# Antibody Fv designs against a MerR family transcriptional regulator

Target, a MerR family transcriptional regulator from an Actinomycetes bacterium (possibly a single domain): MIENHIRTLLDAPEAGEGAPTLAHIEEMLTAGYARAMAIEGEQWRLQRRIVDIALRLADEYNELQARELRKLARELRAVEEDLVGIRALIRSLRARANEARAA

Starting Fv, with heavy chain (HC) and light chain (LC) each numbered sequentially: VH: QVQLVQSGGEVKKPGASVKVSCKASGYNITIYFTSWVRQAPGQGLEWMGWIFKGFNRTKYAQKVQGRVSMTIDTHTSTANMELRSLRSDDTAVYYCAKDDDYDGSPNPPGGIDVWGQGTTVTVSS VL: DVVMTQSPLSLPVTLGQPASISCRSSQSLLDSNGDNNLSWFQQRPGQSPRRLIYKVSNRASGVPDRFSGSGSGTDFTLKISRVEAEDVGVYYCMQGTHEPFTFGGGTKVEIK

A model of the two together, with the target as the first chain:
């Protein structure tokens, strides 16, 4: 959701009528940072759970836990892709803010 | 446009504390990292730490850990650095600086951009 | 800590001639984004530092095109194609990949 709002802002003209204000760009930066932090929290939760299940499997094999580990690994990969995506958008917003300050 | 204006120089005795202020204009200080760097007379530059108000995060260099506090006053757009238990080897020019390269990662990539004019702190007995 | 080693420590130059400053890091400066976080700063006598180059080769706004940066991994170079009188000062490299962020020892550029 917030990623699409950022993309819409970045598609707007760099200058002149229709260009986003510096205040608006900085509001989107605040939202982008909050989104990145939320995704990082999910990543950390998944990593901890993966480690926990892996340690239990090292003590005693369990087919249900092995399947859960595979599912969590897929979820972690998806979260890592989202994190790369939001960070790229944040970099673009920062560049846009710098351009707005220079204008 | 982007500007960092620091407080005036100070002379202190060993064991005292100093507070250096850094007023930011032309950008929102709460969503950029502010770094502190010092330079002893005739020496190179030494990074002291950074503060990011948006997530209430700070990081201090090990050499000053336990003696330094960094804060941001959002009402006045001012970064503050306090260094306690001063020693003669804390004599330096202290700089604040704005980060330019933060992308939402847990640590900034070290993109120091705009520097303040510096504040001379002299510690002498 | 990542050690940043600059050479030479002192660089006397003739006006209009090229100058080259080397910076070596004790570890690779390549980050997870594929960028080498290496910056160059100029400190003129009595002034605060000024950013010249970021991420190895990008000139900061307002920096003349006679300044250029190159390198990768652990070896980096700042070049001044034709030294002018205003280029006198101390030049520092800085790595921003590994905390604590560290600076080179500086290279003093002066006119012969």
């Amino acid at each position: 959701m917030i990623e699409n709002h950022i993309r819409t802002l970045l598609d707007a003209p760099e200058a002149g009528e229709g260009a986003p204000t510096l205040a608006h760009i900085e509001e989107m930066l605040t939202a982008g940072y909050a989104r990145a932090m939320a995704i990082e929290g999910e990543q950390w939760r998944l990593q901890r759970r993966i480690v926990d299940i892996a340690l239990r499997l090292a003590d005693e094999y369990n087919e249900l836990q092995a399947r859960e580990l595979r599912k969590l690994a897929r979820e972690l990969r998806a979260v890592e892709e989202d994190l790369v995506g939001i960070r790229a958008l944040i970099r673009s917003l920062r560049a846009r803010a710098n351009e707005a300050r220079a204008a | 446009q982007v500007q960092l204006v620091q407080s005036g120089g100070e002379v202190k005795k060993p064991g005292a504390s100093v507070k250096v202020s850094c007023k930011a204009s032309g950008y929102n200080i709460t969503i950029y990292f502010t770094s502190w760097v010092r330079q002893a007379p005739g020496q190179g530059l030494e990074w002291m730490g950074w503060i990011f108000k948006g997530f209430n995060r700070t990081k201090y260099a090990q050499k000053v850990q336990g003696r330094v506090s960094m804060t941001i006053d959002t009402h006045t757009s001012t970064a503050n650095m306090e260094l306690r238990s001063l020693r003669s080897d804390d004599t330096a020019v202290y700089y604040c600086a704005k980060d330019d390269d933060y992308d939402g990662s847990p640590n900034p990539p070290g993109g120091i951009d705009v520097w303040g004019q510096g504040t001379t702190v002299t510690v002498s007995s | 800590d990542v050690v940043m080693t600059q050479s030479p420590l002192s660089l006397p130059v003739t006006l209009g001639q090229p100058a080259s400053i080397s910076c070596r890091s004790s570890q690779s400066l390549l980050d997870s984004n594929g960028d080498n976080n290496l910056s160059w700063f100029q400190q003129r006598p009595g002034q605060s530092p000024r950013r010249l180059i970021y991420k190895v080769s990008n000139r900061a706004s307002g920096v003349p095109d006679r300044f250029s940066g190159s390198g990768s991994g652990t070896d980096f170079t700042l070049k001044i194609s034709r030294v002018e009188a205003e280029d006198v000062g101390v030049y520092y490299c800085m790595q921003g990949t590994h905390e604590p962020f560290t600076f080179g020892g500086g290279t003093k550029v002066e006119i012969k």

All structures and binding effects described here are computed; none is measured.

## Design 1: HC I31L, F55M, G111A

The swaps fall in CDR-H1 (I31L), CDR-H2 (F55M) and CDR-H3 (G111A). The starting Fv, the first reference, has no reliable modelled placement, so the old contacts are unknown. Computed against it, the outcome is strongly positive for binding.

HC L31 lies against target E26, L29, T30 and Y33, with backbone hydrogen bonds to Y33 and R94. HC M55 covers target Y33, A36 and M37, while HC A111 makes no lasting contact. Leucine and methionine plausibly fit this largely nonpolar helical surface, though no swap is isolated. This design becomes the reference.

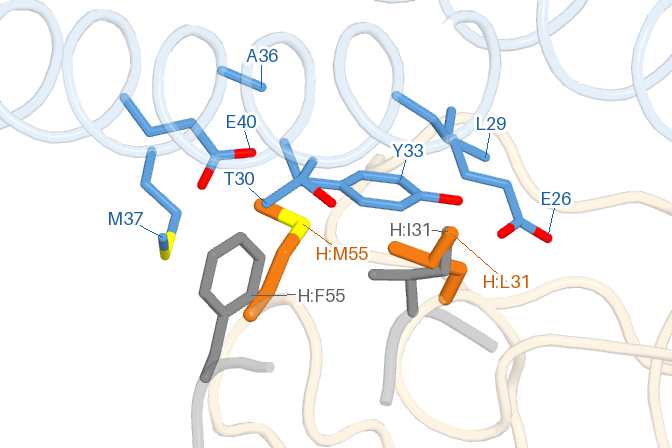
HC I31L and F55M near target E26, L29, T30, Y33, A36 and M37, with old side chains gray, new ones orange and target residues blue. Each close-up shows one of several predicted models, with close polar atoms joined by dashes; the text goes by what most predictions agree on, which may be fewer bonds.

## Design 2: HC G104F

HC G104, in CDR-H3, only grazes target Y33, E40, R87 and I90. Scoring G104F suggests poorer binding to the target.

The phenylalanine meets target Y33, I90 and R94 and forms a backbone hydrogen bond with R87. However, HC Y102 loses its packing against target Y33, and HC D103 and S105 lose theirs against R87. The ring seems to make room at its neighbours' expense. The reference stands.

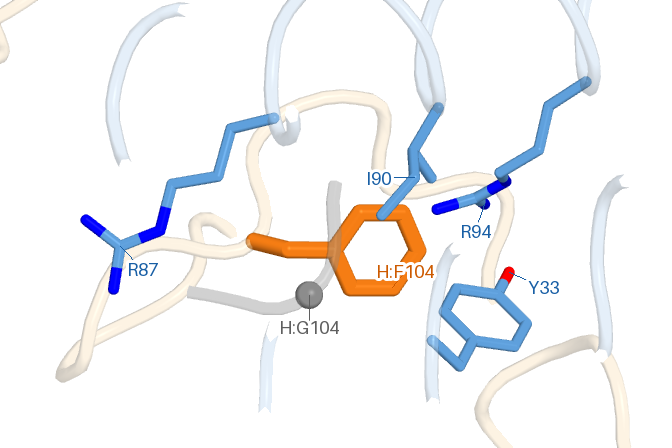
HC G104F with target Y33, R87, I90 and R94.

## Design 3: HC M55P

HC M55 reaches from CDR-H2 to target Y33, A36 and M37. With proline in its place, predicted binding worsens.

Only the contact with target M37 survives. Proline is probably too short to span the patch, and it may also constrain the loop. Methionine stays.

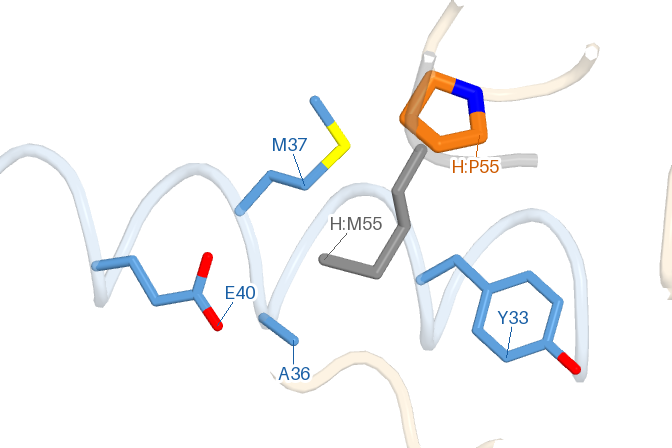
HC M55P beside target Y33, A36, M37 and E40.

## Design 4: HC L31I, M55F, Y102F

HC L31 and M55, which cover the target helix from E26 to M37, revert to their starting residues. HC Y102 in CDR-H3, which touches target Y33 and has a backbone hydrogen bond to R94, loses its hydroxyl. Computed against the reference, the outcome is strongly negative for binding.

The Fv no longer settles into a trustworthy pose. This echo of the starting design suggests that side-chain shape at HC 31, 55 or both matters, although Y102F could contribute. None of the swaps is kept.

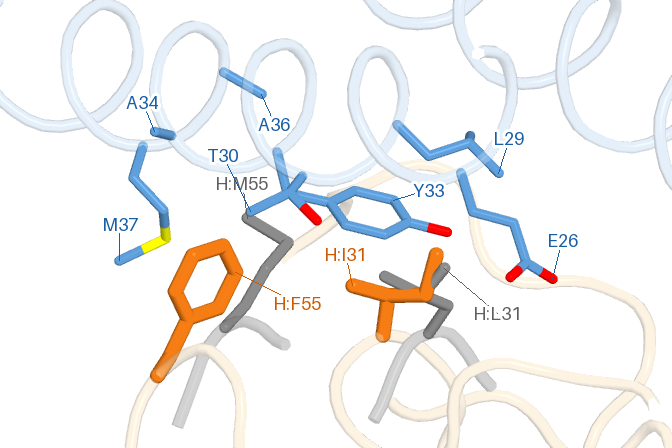
HC L31I and M55F along target E26, L29, T30, Y33, A36 and M37.

## Design 5: HC Y27R, L31F, D103T

In CDR-H1, HC Y27 brushes target R101 and HC L31 rests on target E26, L29, T30 and Y33. In CDR-H3, HC D103 touches target R87 and forms a salt bridge with R91. Scoring these swaps suggests poorer binding.

The pose shifts. HC R27 brings a positive charge up against target R101, HC F31 lacks the leucine's hydrogen bonds and its contact with target T30, and HC T103 cannot form the salt bridge. HC Y32 also lets go of target R94 and R101. Repulsion, bulk and lost charge pairing may all contribute. The reference is unchanged.

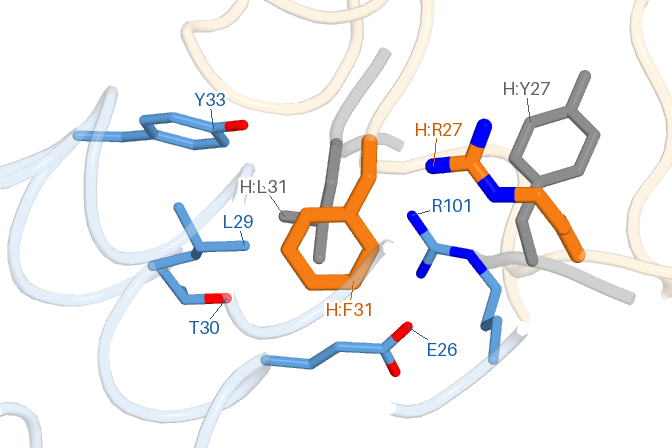
HC L31F and Y27R with target E26, L29, T30, Y33 and R101.

## Design 6: HC G54L, G104S

Both glycines make only glancing contact, HC G54 in CDR-H2 with target Y33 and M37, and HC G104 with target Y33, E40, R87 and I90. When they gain side chains, modelled binding worsens.

HC L54 leans on target T30 and Y33, and HC S104 meets target R87 through packing and a backbone hydrogen bond. Meanwhile HC L31 loses its hold on target Y33, and HC K98 ends up near the like-charged target R101. The new leucine may compete with HC L31, but either swap could be responsible. Both glycines stay.

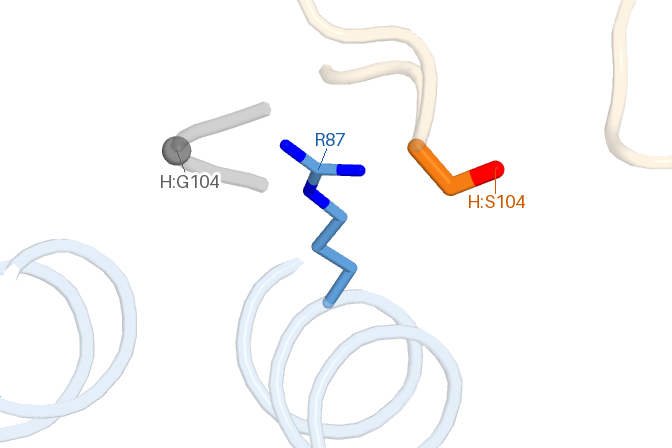
HC G104S near target R87, with the old binder laid onto the new pose.

## Design 7: HC G104K

Lysine replaces HC G104, which skims target Y33, E40, R87 and I90. Computed against the reference, the swap is negative for binding.

The lysine lies along target R91. HC D101 gains a backbone hydrogen bond to target R94 and HC P106 reaches target R87, but HC Y102 loses target Y33 and R94, and HC D103 comes off target R87. As with phenylalanine, a side chain here appears to rearrange the loop's contacts, and a positive charge is a poor match for nearby arginines. The swap is dropped.

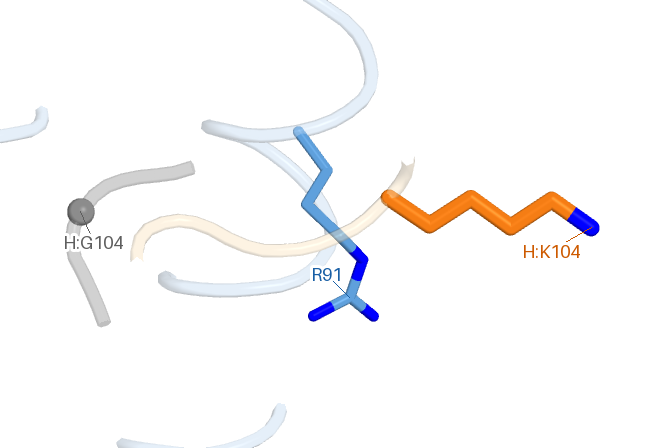
HC G104K near target R91, with the old binder superposed on the new pose.

## Design 8: HC R57W, S105E

HC R57 in CDR-H2 forms a salt bridge with target E40, and HC S105 in CDR-H3 sits against target R87. Scoring the pair suggests much poorer binding.

No dependable pose emerges, so the new contacts are unknown. Tryptophan cannot supply the charge that pairs with target E40, and glutamate may be too large for the serine's place despite the arginine nearby. Neither swap is carried forward.

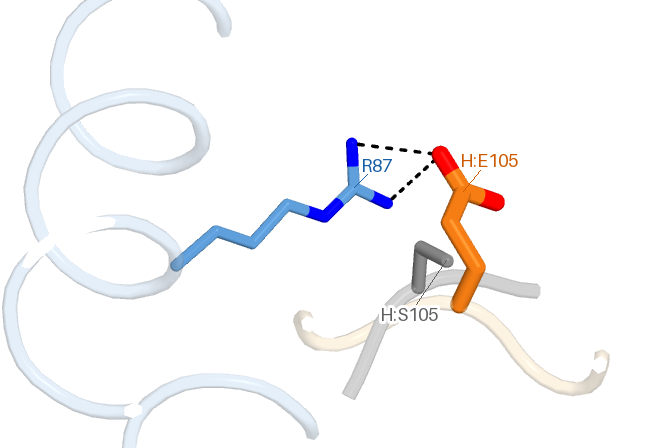
HC S105E next to target R87.

## Design 9: HC Y32Q, R57K

HC Y32 in CDR-H1 lies against target R94 and R101 and hydrogen bonds to the latter, while HC R57 pairs with target E40. With glutamine and lysine at these sites, predicted binding improves.

HC Q32 hydrogen bonds to target R94, and HC K57 preserves the salt bridge. Backbone hydrogen bonds appear from HC Y102 to target Y33 and from HC G104 to target R87. In exchange, HC L31 loses its packing on target T30 and its hydrogen bond to Y33, and HC Y102 stops packing against that tyrosine. The revised polar network may outweigh these losses, though the credit cannot be divided between the swaps. This is the new reference.

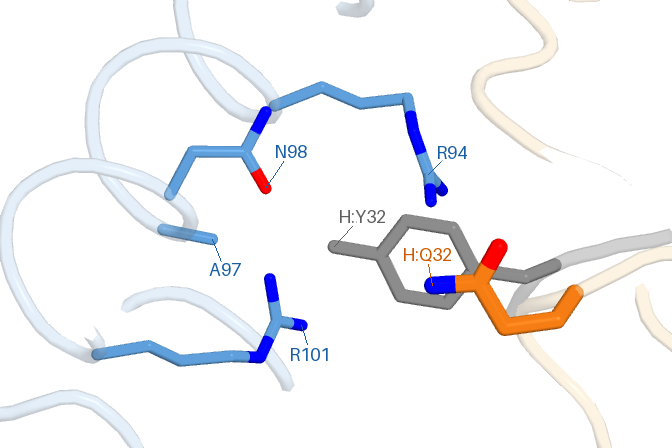
HC Y32Q with target R94, A97, N98 and R101.

## Design 10: HC N28S, M55T, G104Y

HC N28 in CDR-H1 just reaches target E26, HC M55 spans target Y33, A36 and M37, and HC G104 has a backbone hydrogen bond to target R87. Computed against the reference, the outcome is strongly negative for binding.

The complex cannot be modelled with confidence. Shortening HC 55 and enlarging HC 104 are each unfavorable in earlier designs, so the penalties may combine here, with the role of N28S unknown. The reference stands.

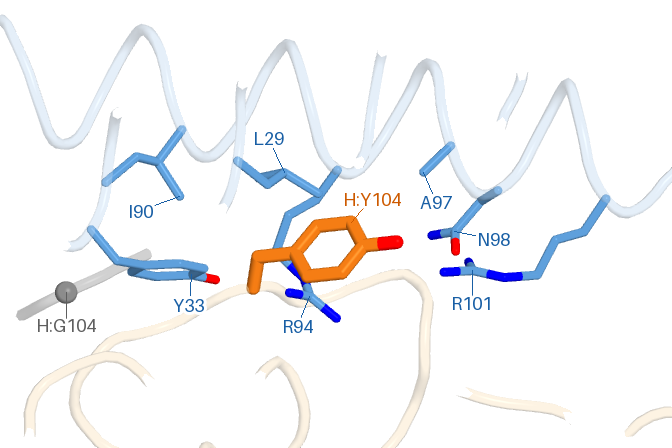
HC G104Y laid onto the earlier design's pose, near target L29, Y33, I90, R94 and R101.

## Design 11: HC D103I

HC D103 both rests against target R91 and forms a salt bridge with it. Scoring D103I suggests poorer binding.

Isoleucine still touches target R91 but offers no opposite charge, and HC Y102 loses its backbone hydrogen bond to target Y33. Packing alone apparently cannot replace the ion pair. Aspartate stays.

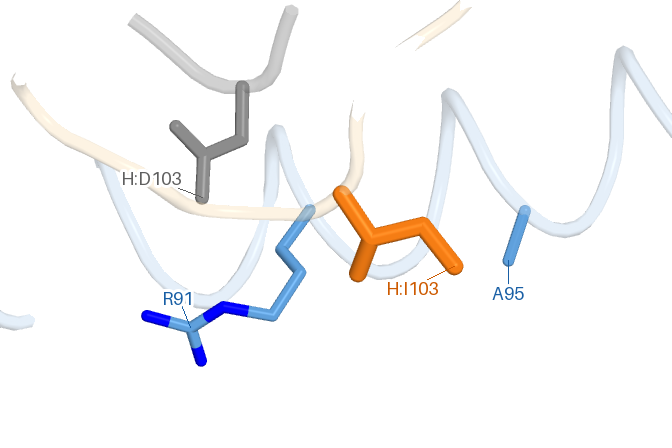
HC D103I by target R91 and A95, with the old binder laid onto the new pose.

## Design 12: HC F52Y

HC F52, in CDR-H2, sits against target Y33. The swap adds only a hydroxyl, and predicted binding worsens sharply.

There is no credible pose to inspect. One possibility is that the ring occupies a tight, nonpolar space with neither room nor a hydrogen-bond partner for the hydroxyl. Phenylalanine is retained.

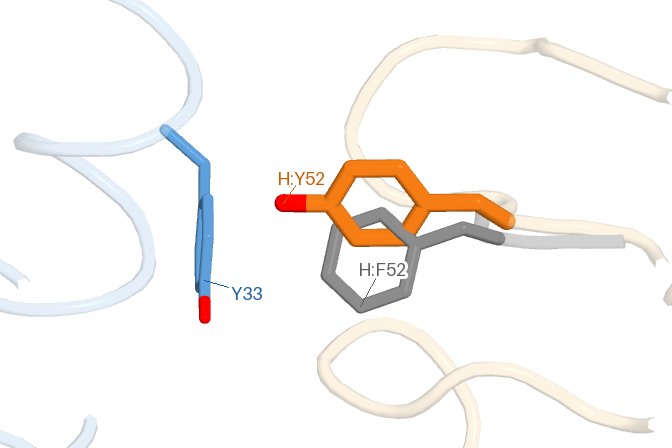
HC F52Y beside target Y33, with the variant placed on the earlier design's pose.

## Design 13: HC P109G

HC P109 lies in CDR-H3 and has no persistent contact with the target. Computed against the reference, P109G is roughly flat for binding.

Glycine does not engage the target either, and the proline's rigidity seems dispensable in this part of the loop. The reference keeps proline.

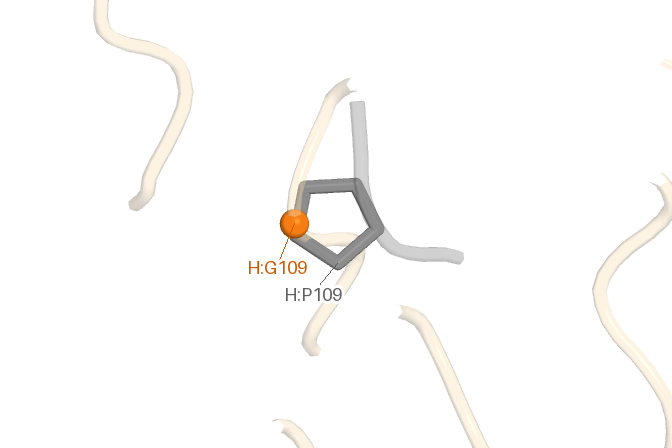
HC P109G, with no target residue close enough to draw.

## Design 14: HC F33L

HC F33 in CDR-H1 makes no stable contact with the target. Scoring F33L suggests better binding.

The leucine makes none either, and the backbone hydrogen bond between HC G104 and target R87 disappears. The contacts do not explain the gain, which might arise from how the loops pack within the antibody. This design becomes the reference.

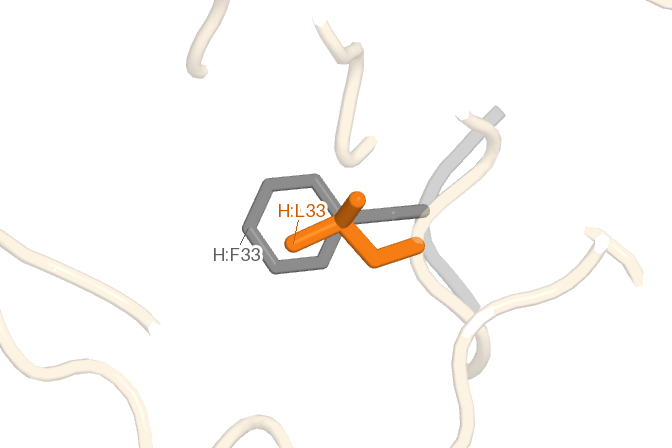
HC F33L, with no target residue within drawing range.

## Design 15: HC G54H, D101E

HC G54 grazes target Y33 and M37, and HC D101 in CDR-H3 lightly touches target R94. With both swaps in place, modelled binding worsens greatly.

HC H54 presses on target T30 and Y33, while HC E101 remains marginal. HC Y102 regains packing against target Y33, but HC L31 loses target L29 and HC M55 loses target A36. As in design 6, filling HC 54 may disturb the neighbouring nonpolar contacts, although neither design tests that position alone. Both swaps are dropped.

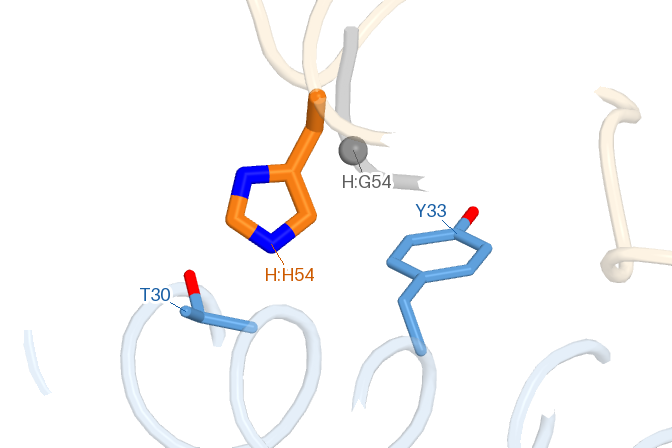
HC G54H with target T30 and Y33.

## Design 16: HC D103H

In this reference, HC D103 lies against target R87 and R91 and is salt-bridged to R91. The computed outcome of D103H is negative for binding.

Histidine keeps only the packing against target R91, although HC G104 recovers its backbone hydrogen bond to target R87. Threonine, isoleucine and histidine all give up the salt bridge, which points to negative charge as the useful feature here. The reference is unchanged.

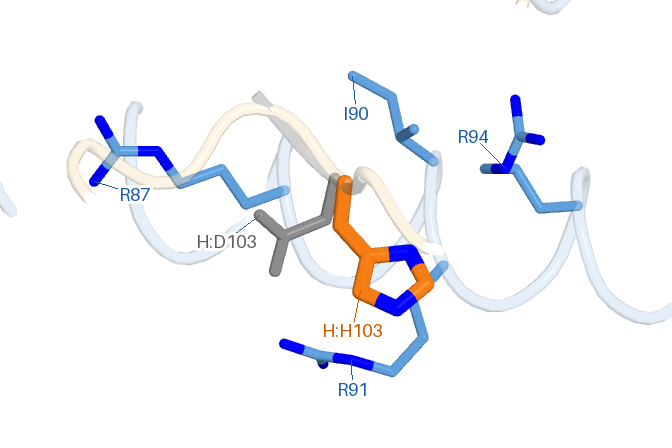
HC D103H among target R87, I90, R91 and R94.

## Design 17: HC D100N, Y102F

Both CDR-H3 residues make backbone hydrogen bonds, HC D100 with target R94 and HC Y102 with target Y33. Scoring the pair suggests essentially unchanged binding.

HC N100 has no lasting contact, whereas HC F102 keeps its hydrogen bond and also packs against target Y33. HC G104 again bonds to target R87, so gains and losses may cancel. This also makes Y102F a less likely cause of the drop in design 4. Neither swap is adopted.

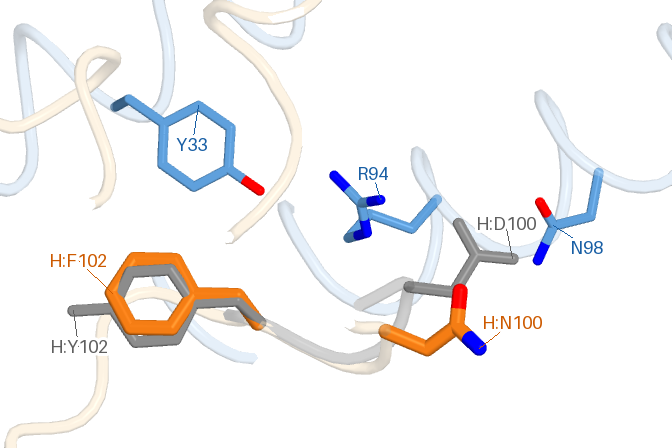
HC Y102F and D100N with target Y33, R94 and N98.

## The resulting Fv

Design 14 is the best overall, with a confidently modelled interface and far better predicted binding than the start. It carries HC I31L, Y32Q, F33L, F55M, R57K and G111A, with the LC unchanged.

Final sequence: VH: QVQLVQSGGEVKKPGASVKVSCKASGYNITLQLTSWVRQAPGQGLEWMGWIFKGMNKTKYAQKVQGRVSMTIDTHTSTANMELRSLRSDDTAVYYCAKDDDYDGSPNPPGAIDVWGQGTTVTVSS VL: DVVMTQSPLSLPVTLGQPASISCRSSQSLLDSNGDNNLSWFQQRPGQSPRRLIYKVSNRASGVPDRFSGSGSGTDFTLKISRVEAEDVGVYYCMQGTHEPFTFGGGTKVEIK

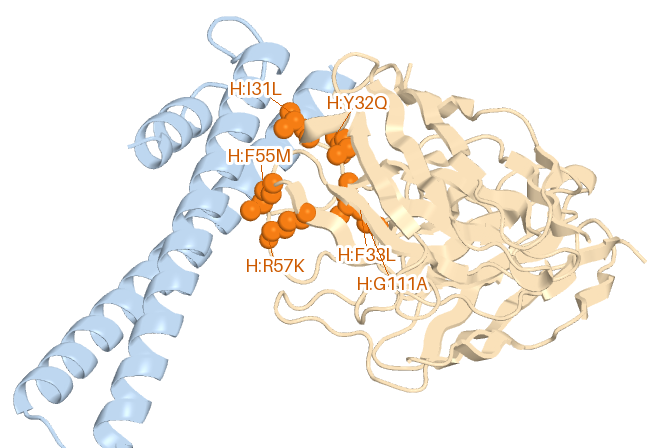
The whole final complex, with the target pale blue, the binder pale orange and side chains that differ from the start as orange spheres.

## What this target wants from a binder

The predictions favor HC loops that cover the helical patch around target Y33 with closely fitting nonpolar side chains: leucine at HC 31, phenylalanine at HC 52 and methionine at HC 55. Around it they favor complementary charges, positive at HC 57 for target E40 and negative at HC 103 for target R91. Glutamine at HC 32 hydrogen bonds to target R94, a small serine at HC 105 meets target R87, and HC 31, 100 and 102 add backbone hydrogen bonds. Leucine is preferred to phenylalanine at HC 33 despite making no steady contact.

The predictions disfavor a hydroxyl on HC F52, proline at HC 55, loss of the acid at HC 103 and large side chains at HC 104. Less certainly, since the evidence comes from combined swaps, they also disfavor filling HC 54, removing the charge at HC 57 and placing a positive charge near target R101. New contacts appear to be worth little when they displace those of neighbouring residues.